A binder for the endoribonuclease YoeB faces a chemically mixed surface. Across the helices and strands of the site considered here, nonpolar side chains lie among polar amides and flexible, positively charged arginines and lysines, and any group that is covered gives up its contact with water. The binder is a nanobody (VHH). Every structure and outcome described here is a computed prediction, and none rests on a binding measurement.

Target sequence: MKQSNWQVKMVRSARGDLKKVRQSYLRDTFSEILATLKTNPFEETQSFEKLTPPAAGKYSRRLNGQHRVVYKVDKAKQIVTILSLSAWPHYK

Starting nanobody: EVQLVESGGGLVQAGGSLRLSCAASGRTESLNEMGWFRQAPGKERTFVARIDLFFGKTYYADSVKGRFTISRDNAKNTVYLQMNSLKPEDTAIYYCAASKTFSNTNYFDYWGQGTQVTVSS

Here is the predicted structure of the unmutated complex.
């Protein structure tokens, strides 16, 4: 089953991280993750991981060896909300 | 609270070129995408082009691909639509649009008032 029409937004606190990513070697990797989130936020690529606790509905994808994109998904509205671009310790 | 102001419309002969501008003001830090739509008289508004404001990725309607180019000026929160090889069927009111989301859909949160483009044969 393909879900091809997701709205991706981000919390205000993550926008500073986005600016840093855009200006770094990570910009292409994040662009690929963003394309995946817009098409299927559950695609099993980019080291896709459902975070603990499962009921929180949070997921991550690898940006590099030290950083992950952390997001939550509202399936009913088909909205992905990016919570962090580098905040590993907050979600493990 | 985002305002979009289009400029650069006008009358041009078929085969000619025109460059539209859209300046965004207000709380523009929340914007992720901007784009252009057009509406001919009696027709529904249709997608023309859009650009991702952070990474510069562009998307075009098939009808304008290879002829139109969307671009941006990061310093001024401005996007442009360069329209080359214009045809009479390109005649429309061109609207700038902006969104607080990234998506594959043509839903946008903010709209300008439009600028008329008329292409004579």
């Amino acid at each position: 089953m393909k879900q091809s029409n997701w709205q991706v937004k981000m919390v205000r606190s993550a926008r500073g991280d986005l600016k840093k990513v855009r200006q770094s070697y990570l910009r292409d990797t994040f662009s690929e993750i963003l394309a995946t989130l817009k098409t299927n936020p559950f695609e099993e690529t980019q080291s896709f991981e459902k975070l603990t606790p499962p009921a929180a509905g949070k997921y991550s994808r690898r940006l590099n060896g030290q950083h992950r994109v952390v997001y939550k998904v509202d399936k009913a509205k088909q909205i992905v909300t990016i919570l962090s671009l580098s905040a590993w310790p907050h979600y493990k | 609270e985002v305002q979009l102001v289009e400029s650069g419309g006008g009358l041009v002969q078929a085969g000619g070129s025109l460059r539209l501008s859209c300046a965004a003001s207000g709380r523009t830090e929340s914007l992720n995408e901007m784009g252009w739509f057009r509406q001919a008289p009696g027709k529904e508004r249709t997608f023309v082009a859009r650009i991702d404001l952070f990474f510069g990725k562009t998307y075009y309607a098939d009808s304008v691909k290879g002829r139109f180019t969307i671009s941006r000026d990061n310093a001024k929160n401005t996007v442009y639509l360069q329209m080359n090889s214009l045809k009479p069927e390109d005649t429309a009111i061109y609207y700038c649009a902006a969104s607080k989301t990234f998506s594959n859909t043509n839903y946008f949160d903010y709209w300008g008032q439009g600028t008329q483009v008329t292409v004579s044969s």

Residues are numbered sequentially along each chain, not by an antibody scheme. Each variant is made from the reference, meaning the best design so far, and is compared with it. The initial reference is the starting nanobody, which cannot be placed reliably on YoeB.

The variant p.Leu31Asp/p.Phe54His/p.Thr101Gln puts a polar side chain into each of the binding loops, CDR1, CDR2 and CDR3. The original residues have no assignable partners. The combination is predicted to destabilize the complex and is dropped. Its placement is also uncertain, so contacts offer no explanation.

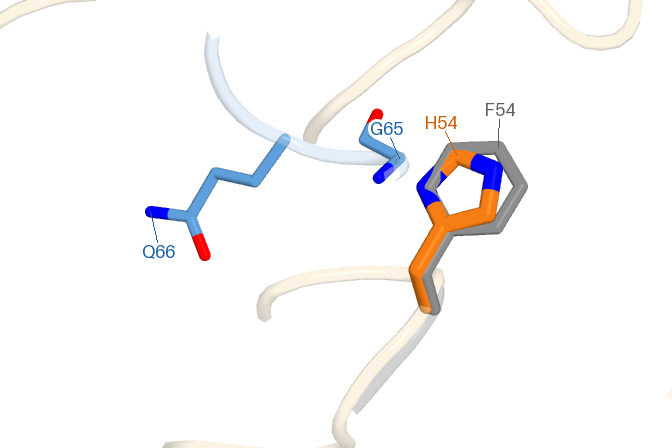
Binder p.Phe54His with target Gly65 and Gln66, the two binders superposed, showing the old side chain in gray, the new one in orange and target residues in blue. Each close-up shows one of several predicted models, with close polar atoms joined by dashes; the text follows the consensus of the predictions, so the two can differ.

In p.Asn32Leu, a CDR1 amide with no established contacts becomes a hydrocarbon side chain of similar size. This change is predicted to stabilize the complex, and the variant becomes the reference. The nanobody now has a defined position, although Leu32 only grazes target Val8 and Met10. Leucine may be easier to shield from water beside these nonpolar residues than asparagine, but such light contact is an incomplete explanation.

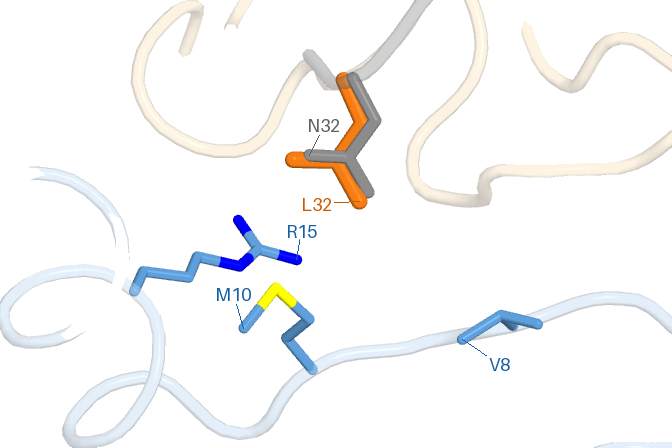
Binder p.Asn32Leu with target Val8, Met10 and Arg15.

The changes p.Lys57His/p.Thr101Val/p.Ser103Met span CDR2 and CDR3. In the reference, binder Lys57 hydrogen-bonds to target Ser31, Thr101 lies along target Gln7, Val8 and Lys9, and Ser103 also meets Gln7. Together they are predicted to destabilize the complex strongly, and none is kept. The nanobody loses its defined placement. Disruption of the hydrogen bond or of the fit along the strand could contribute, but the effects cannot be separated.

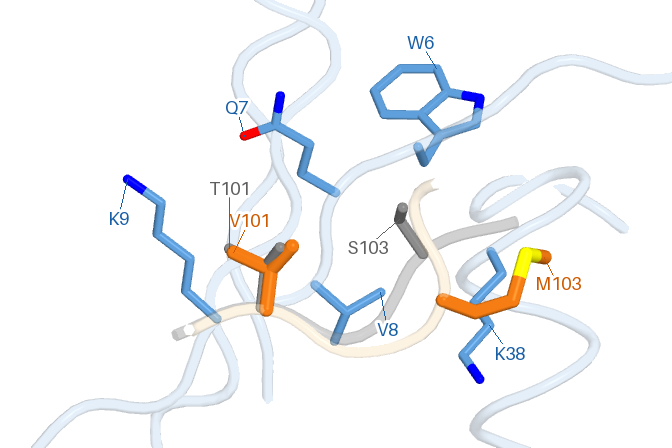
Binder p.Thr101Val/p.Ser103Met with target Trp6, Gln7, Val8, Lys9 and Lys38.

With p.Ser30Gly, CDR1 loses the side chain of a residue that just brushes target Arg15. Predicted stability is essentially unchanged, so Ser30 stays. Glycine makes the same marginal contact, suggesting that the hydroxyl contributes little. Elsewhere, hydrogen bonds appear between the binder's Phe54 backbone and target Arg22 and between binder Asn104 and target Thr39, while binder Phe55 leaves target Leu18.

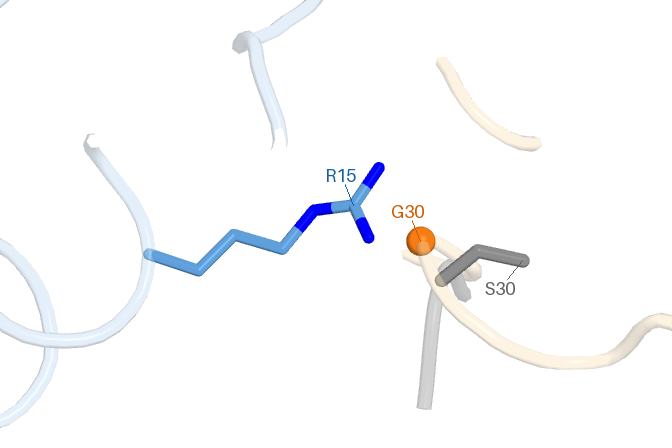
Binder p.Ser30Gly with target Arg15.

The CDR3 variant p.Asn104Thr/p.Thr105Arg/p.Tyr107Gly replaces residues that rest against target Lys38, Asn5 and Gln7, respectively. A large destabilization of the complex is predicted, and the reference stands. No dependable binding geometry remains. The variant removes an amide and an aromatic ring and adds positive charge near a basic surface, any of which might be responsible.

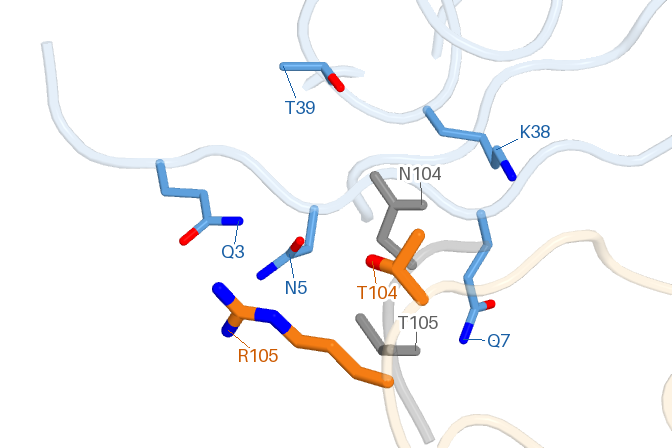
Binder p.Asn104Thr/p.Thr105Arg, overlaid on the reference pose, with target Gln3, Asn5, Gln7, Lys38 and Thr39.

The single change p.Asn104Glu introduces an acid where the binder's asparagine lies against target Lys38. It is predicted to destabilize the complex severely and is discarded. The nanobody can no longer be positioned with confidence, so no salt bridge to the lysine can be assigned. The position may need the shorter, neutral amide, which can donate as well as accept hydrogen bonds. A nearby opposite charge is not enough to make glutamate suitable.

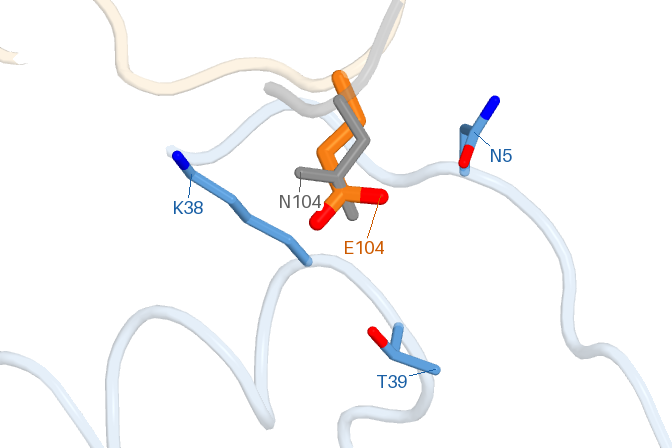
Binder p.Asn104Glu with target Asn5, Lys38 and Thr39.

In p.Lys57Arg/p.Lys100His/p.Ser103Asn, the outgoing Lys57 hydrogen-bonds to target Ser31, Lys100 skims target Val8, Lys9 and Arg15, and Ser103 contacts target Gln7. The set is predicted to destabilize the complex and is not carried forward. Although the replacements are all polar and fairly conservative, the binding mode becomes uncertain, leaving no contacts from which to identify a cause.

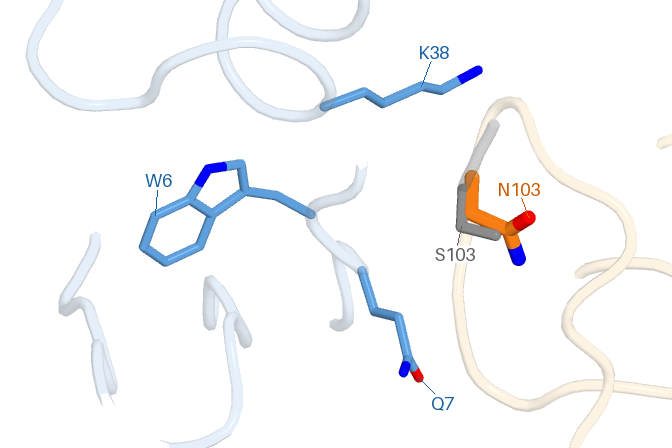
Binder p.Ser103Asn with target Trp6, Gln7 and Lys38.

The change p.Thr101Tyr enlarges the CDR3 residue that runs along target Gln7, Val8 and Lys9. Tyrosine is predicted to stabilize the complex and enters the reference. It retains those contacts and also reaches target Ile79, while a hydrogen bond forms between the binder's Glu29 backbone and target Arg15. The ring probably helps by covering nonpolar strand surface beyond the reach of threonine.

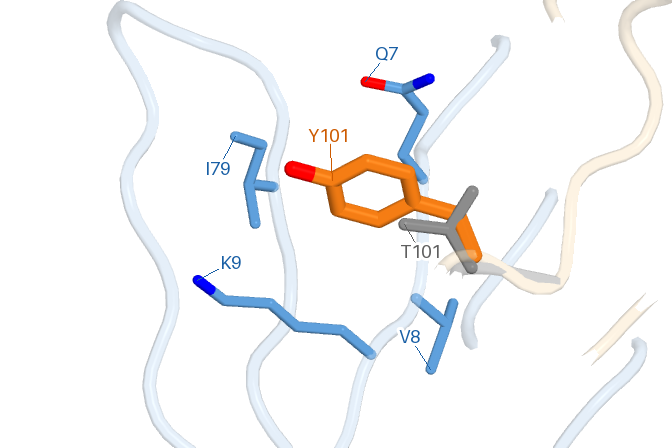
Binder p.Thr101Tyr with target Gln7, Val8, Lys9 and Ile79.

In p.Leu31Ile, a CDR1 residue with no persistent target contact is exchanged for its isomer. The prediction is neutral for the stability of the complex, and the reference keeps leucine. Isoleucine likewise finds no lasting partner, which is probably why moving the branch point matters little.

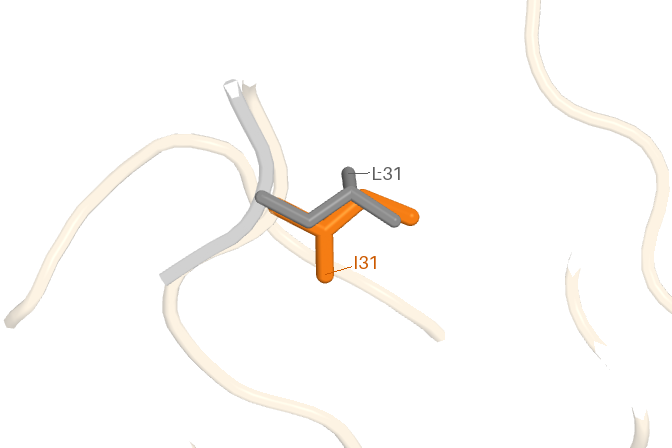
Binder p.Leu31Ile, with no target residue near enough to be drawn.

The variant p.Glu29Asp/p.Leu31Ile/p.Phe102Trp combines that exchange with a shorter acid in CDR1 and a larger ring in CDR3. Binder Glu29 forms a salt bridge with target Arg12 and, through its backbone, a hydrogen bond to target Arg15. Binder Phe102 sits against target Val8 and Leu34 and shares a main-chain hydrogen bond with Val8. The combination is predicted to stabilize the complex, and all three changes are retained.

Asp29 keeps the bond to Arg15 but lacks the salt bridge in this model. Trp102 preserves the phenylalanine's interactions and adds target Met10, which binder Phe54 now also touches, while Ile31 still has no steady partner. Fuller coverage of the nonpolar patch by the indole is a plausible reason for the gain, although this variant does not isolate it.

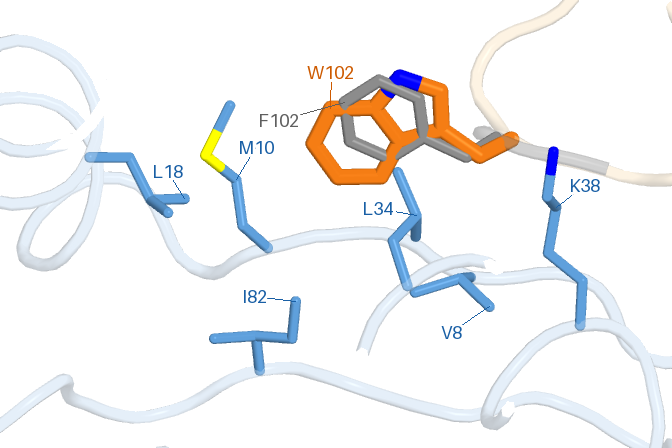
Binder p.Phe102Trp with target Val8, Met10, Leu18, Leu34, Lys38 and Ile82.

With p.Tyr101Arg, a flexible cation replaces the ring that covers target Gln7, Val8, Lys9 and Ile79. The change is predicted to destabilize the complex, so tyrosine remains. Arginine contacts and hydrogen-bonds to Gln7, but gives up the other packing and brings its charge close to Lys9. Binder Arg72 also approaches target Arg22, and binder Phe54 loses target Met10. Lost packing and charge repulsion probably outweigh the new hydrogen bond.

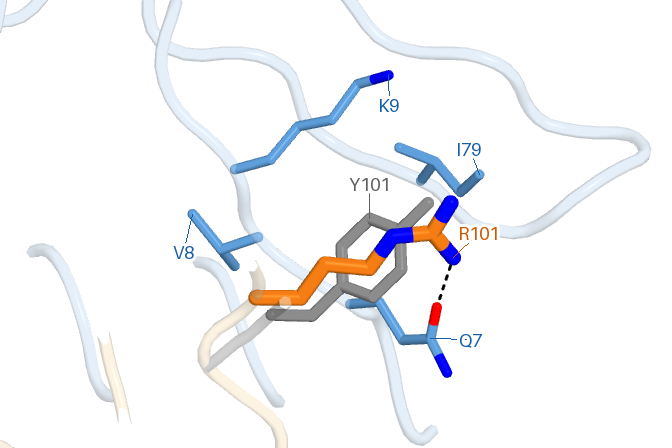
Binder p.Tyr101Arg with target Gln7, Val8, Lys9 and Ile79.

The change p.Thr105Asn swaps one small polar residue for another where CDR3 leans on target Asn5. It is predicted neither to stabilize nor to destabilize the complex appreciably, and Thr105 is kept. Asparagine makes only glancing contact with Asn5, which suggests that close packing here is of minor importance.

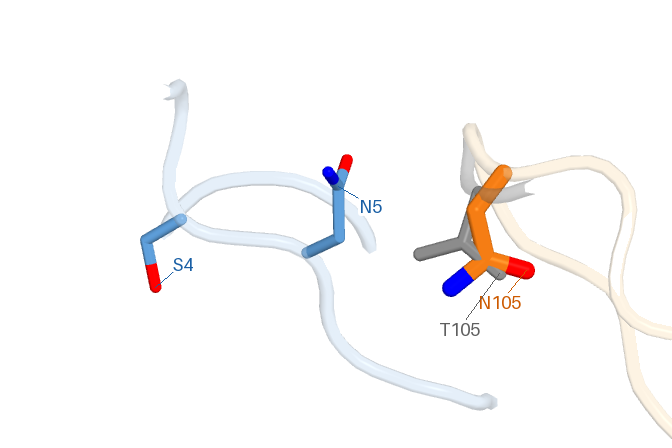
Binder p.Thr105Asn with target Ser4 and Asn5.

In p.Phe55Leu, a CDR2 aromatic residue becomes smaller and aliphatic. Phe55 lies against target Arg22, Arg27, Phe30 and Leu34 in the helical part of the site, and its backbone hydrogen-bonds to that Arg27. The variant is predicted to stabilize the complex and takes over as the reference. Leu55 keeps the hydrogen bond and the contacts with Arg27 and Phe30, and meets target Ser31 in place of Arg22 and Leu34. The contacts alone do not explain the gain, though leucine may fit the helical surface more easily than a rigid ring.

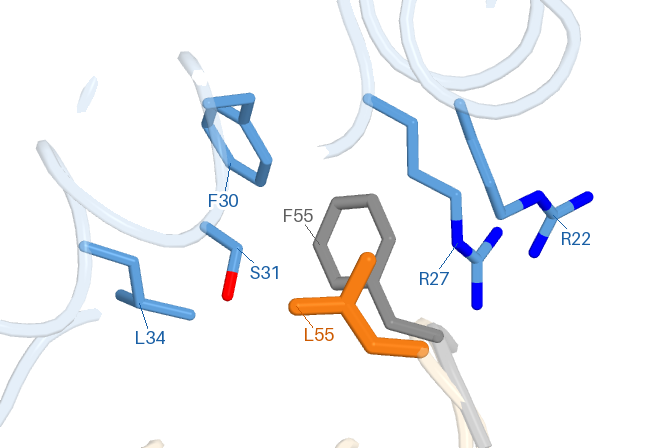
Binder p.Phe55Leu with target Arg22, Arg27, Phe30, Ser31 and Leu34.

The change p.Leu55Glu places a carboxylate where leucine touches target Arg27, Phe30 and Ser31. Destabilization of the complex is predicted, and leucine stays. Glutamate retains the backbone bond and gains a hydrogen bond to Ser31, but loses the packing and forms no salt bridge. Binder Phe54 trades target Met10 and Lys19 for target Arg27 and loses its bond to target Arg22. Binder Trp102 gains target Leu18, while the binder's own Arg27 nears target Arg12. Position 55 appears to favor a nonpolar side chain despite the surrounding arginines.

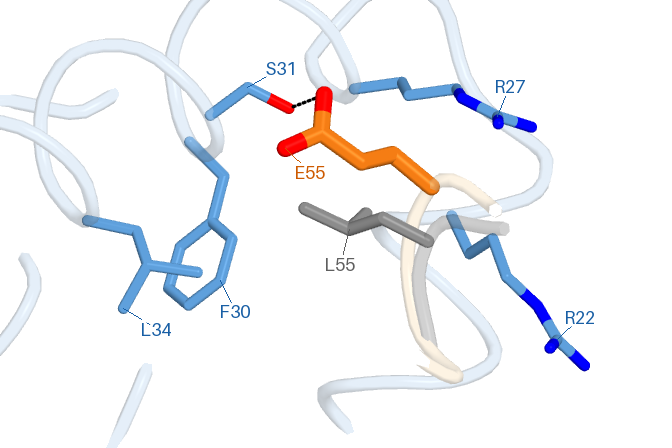
Binder p.Leu55Glu with target Arg22, Arg27, Phe30, Ser31 and Leu34.

The variant p.Trp102Ile substitutes a compact hydrophobic side chain for the indole that spans target Val8, Met10, Leu34 and Lys38. It is predicted to destabilize the complex greatly and is rejected. Isoleucine holds the main-chain bond to Val8 and still meets Leu34 and Lys38, but no longer packs against Val8 or Met10. Other binder residues adjust: Phe54 exchanges packing with target Lys19 and Arg22 for Leu34, Leu55 meets target Arg22, and Leu32 meets target Lys9. Hydrophobicity alone seems insufficient here, and a broad ring is probably needed to bridge strand and helix.

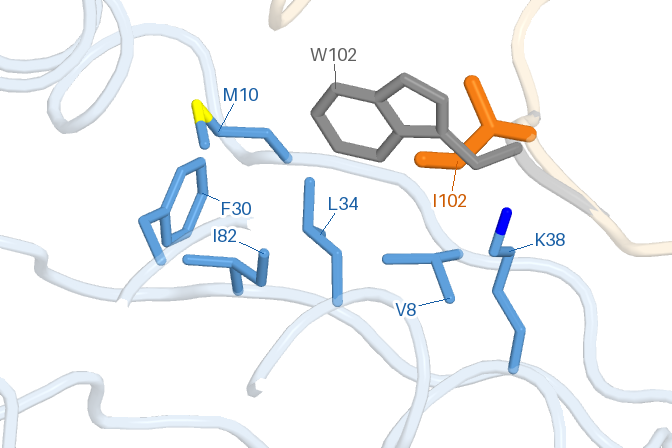
Binder p.Trp102Ile with target Val8, Met10, Phe30, Leu34, Lys38 and Ile82.

With p.Leu32Gly, CDR1 loses a side chain in light contact with target Val8, Lys9 and Met10. The predicted effect is a strong destabilization of the complex, so Leu32 is retained. As with asparagine at this position, the nanobody has no reliable placement. Leucine may support the conformation of the binding loops, and glycine would also add backbone flexibility, but the direct contacts do not account for an effect this large.

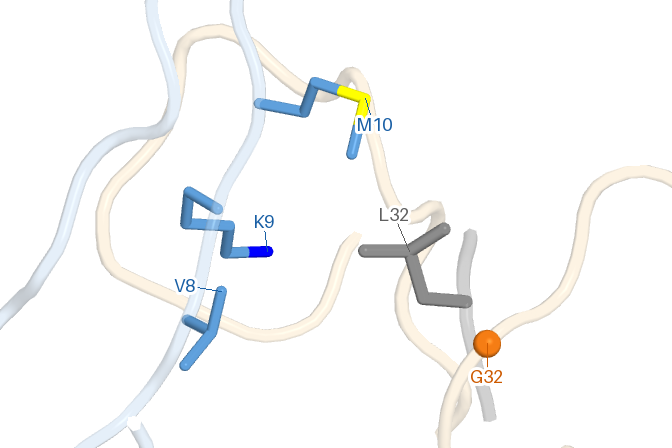
Binder p.Leu32Gly with target Val8, Lys9 and Met10.

The change p.Tyr101Arg recurs, now in the reference carrying Leu55, where tyrosine still covers target Gln7, Val8, Lys9 and Ile79. Here it is predicted to destabilize the complex strongly and is again set aside. The nanobody shifts, leaving Arg101 in faint contact with target Asp28, Thr29 and Glu32. Binder Phe54 and Trp102 both lose target Met10, and Trp102 also loses target Lys38. Both arginine variants suggest that a cation is a poor substitute for the ring beside Lys9.

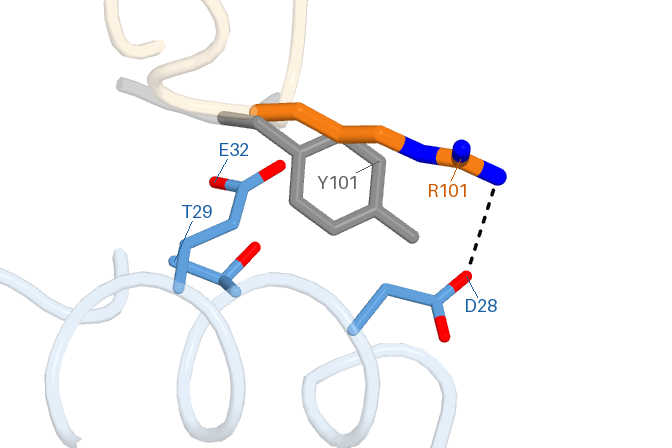
Binder p.Tyr101Arg, with the reference overlaid on the variant's pose, alongside target Asp28, Thr29 and Glu32.

In p.Tyr101Val, the same ring, stretching from target Gln7 to Ile79, gives way to a small, uncharged side chain. Valine is predicted to destabilize the complex and is not adopted. It contacts target Gln7 and Val8 but misses Lys9 and Ile79. Binder Phe54 loses target Met10, and binder Trp102 exchanges target Lys38 for Leu18. As with the similarly shaped threonine, limited reach is the likely weakness.

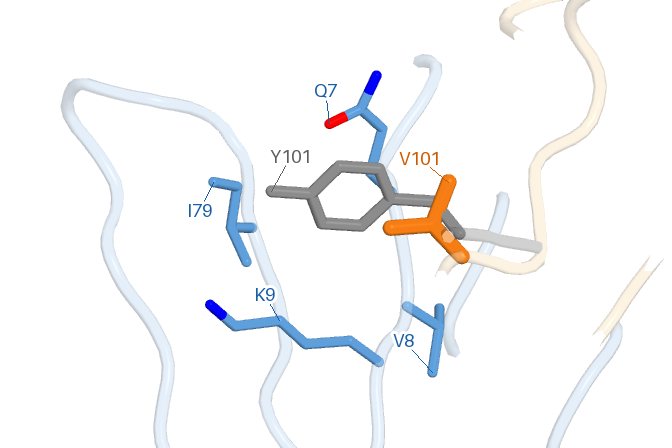
Binder p.Tyr101Val with target Gln7, Val8, Lys9 and Ile79.

The change p.Tyr101Glu brings a negative charge to the position where tyrosine touches target Lys9, as well as Gln7, Val8 and Ile79. It is predicted to destabilize the complex severely, and the reference is unchanged. Glutamate lies against Gln7 and Val8 without forming a salt bridge to Lys9. Binder Phe54 loses target Met10 and Lys19, binder Trp102 trades target Lys38 for Leu18 and Phe30, and binder Arg72 nears target Arg22. The likely cost is lost ring packing, together with partial removal of an unpaired charge from water.

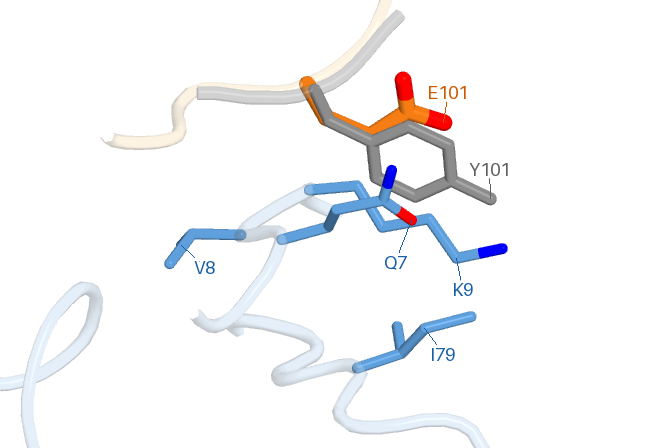
Binder p.Tyr101Glu with target Gln7, Val8, Lys9 and Ile79.

The best design overall carries p.Glu29Asp/p.Leu31Ile/p.Asn32Leu/p.Phe55Leu/p.Thr101Tyr/p.Phe102Trp. Relative to the starting nanobody, these changes are predicted to stabilize the complex greatly, and the interface is modelled with confidence.

Final nanobody: EVQLVESGGGLVQAGGSLRLSCAASGRTDSILEMGWFRQAPGKERTFVARIDLFLGKTYYADSVKGRFTISRDNAKNTVYLQMNSLKPEDTAIYYCAASKYWSNTNYFDYWGQGTQVTVSS

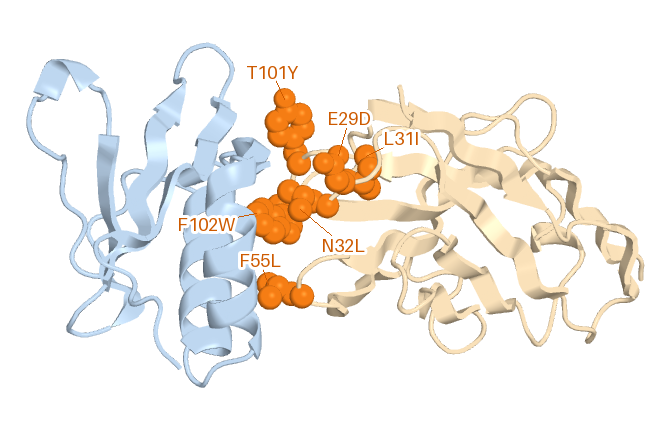
The whole final complex, with YoeB in pale blue, the nanobody in pale orange and the side chains that differ from the start as orange spheres.

Against this site, the predictions favor well-fitted aromatic and aliphatic side chains, supported by backbone hydrogen bonds. In CDR3, they favor large rings: Tyr101 extends over target Gln7, Val8 and Lys9 to Ile79, and Trp102 covers target Val8, Met10, Leu34 and Lys38 while pairing with the Val8 backbone. In CDR2, Phe54 contacts target Met10, Leu18, Lys19, Arg22 and Phe30, although its contribution is never tested alone, and position 55 does best with leucine against target Arg27, Phe30 and Ser31. The backbones of these CDR2 residues hydrogen-bond to target Arg22 and Arg27, respectively. In CDR1, leucine is favored at position 32 despite its slight direct contact.

Around this core, the predictions favor keeping the neutral binder Asn104, which meets target Lys38 and hydrogen-bonds to Thr39. Binder Asp29 forms a salt bridge with target Arg12 in the final model, and binder positions 30, 31 and 105 tolerate the modest changes tried. The predictions argue against small side chains at binder positions 101 and 102, glycine or asparagine at 32, and arginine at 101. They also argue against adding acids simply because the target is basic: glutamate at 55, 101 or 104 replaces a residue that touches a target arginine or lysine, yet each is predicted to destabilize the complex.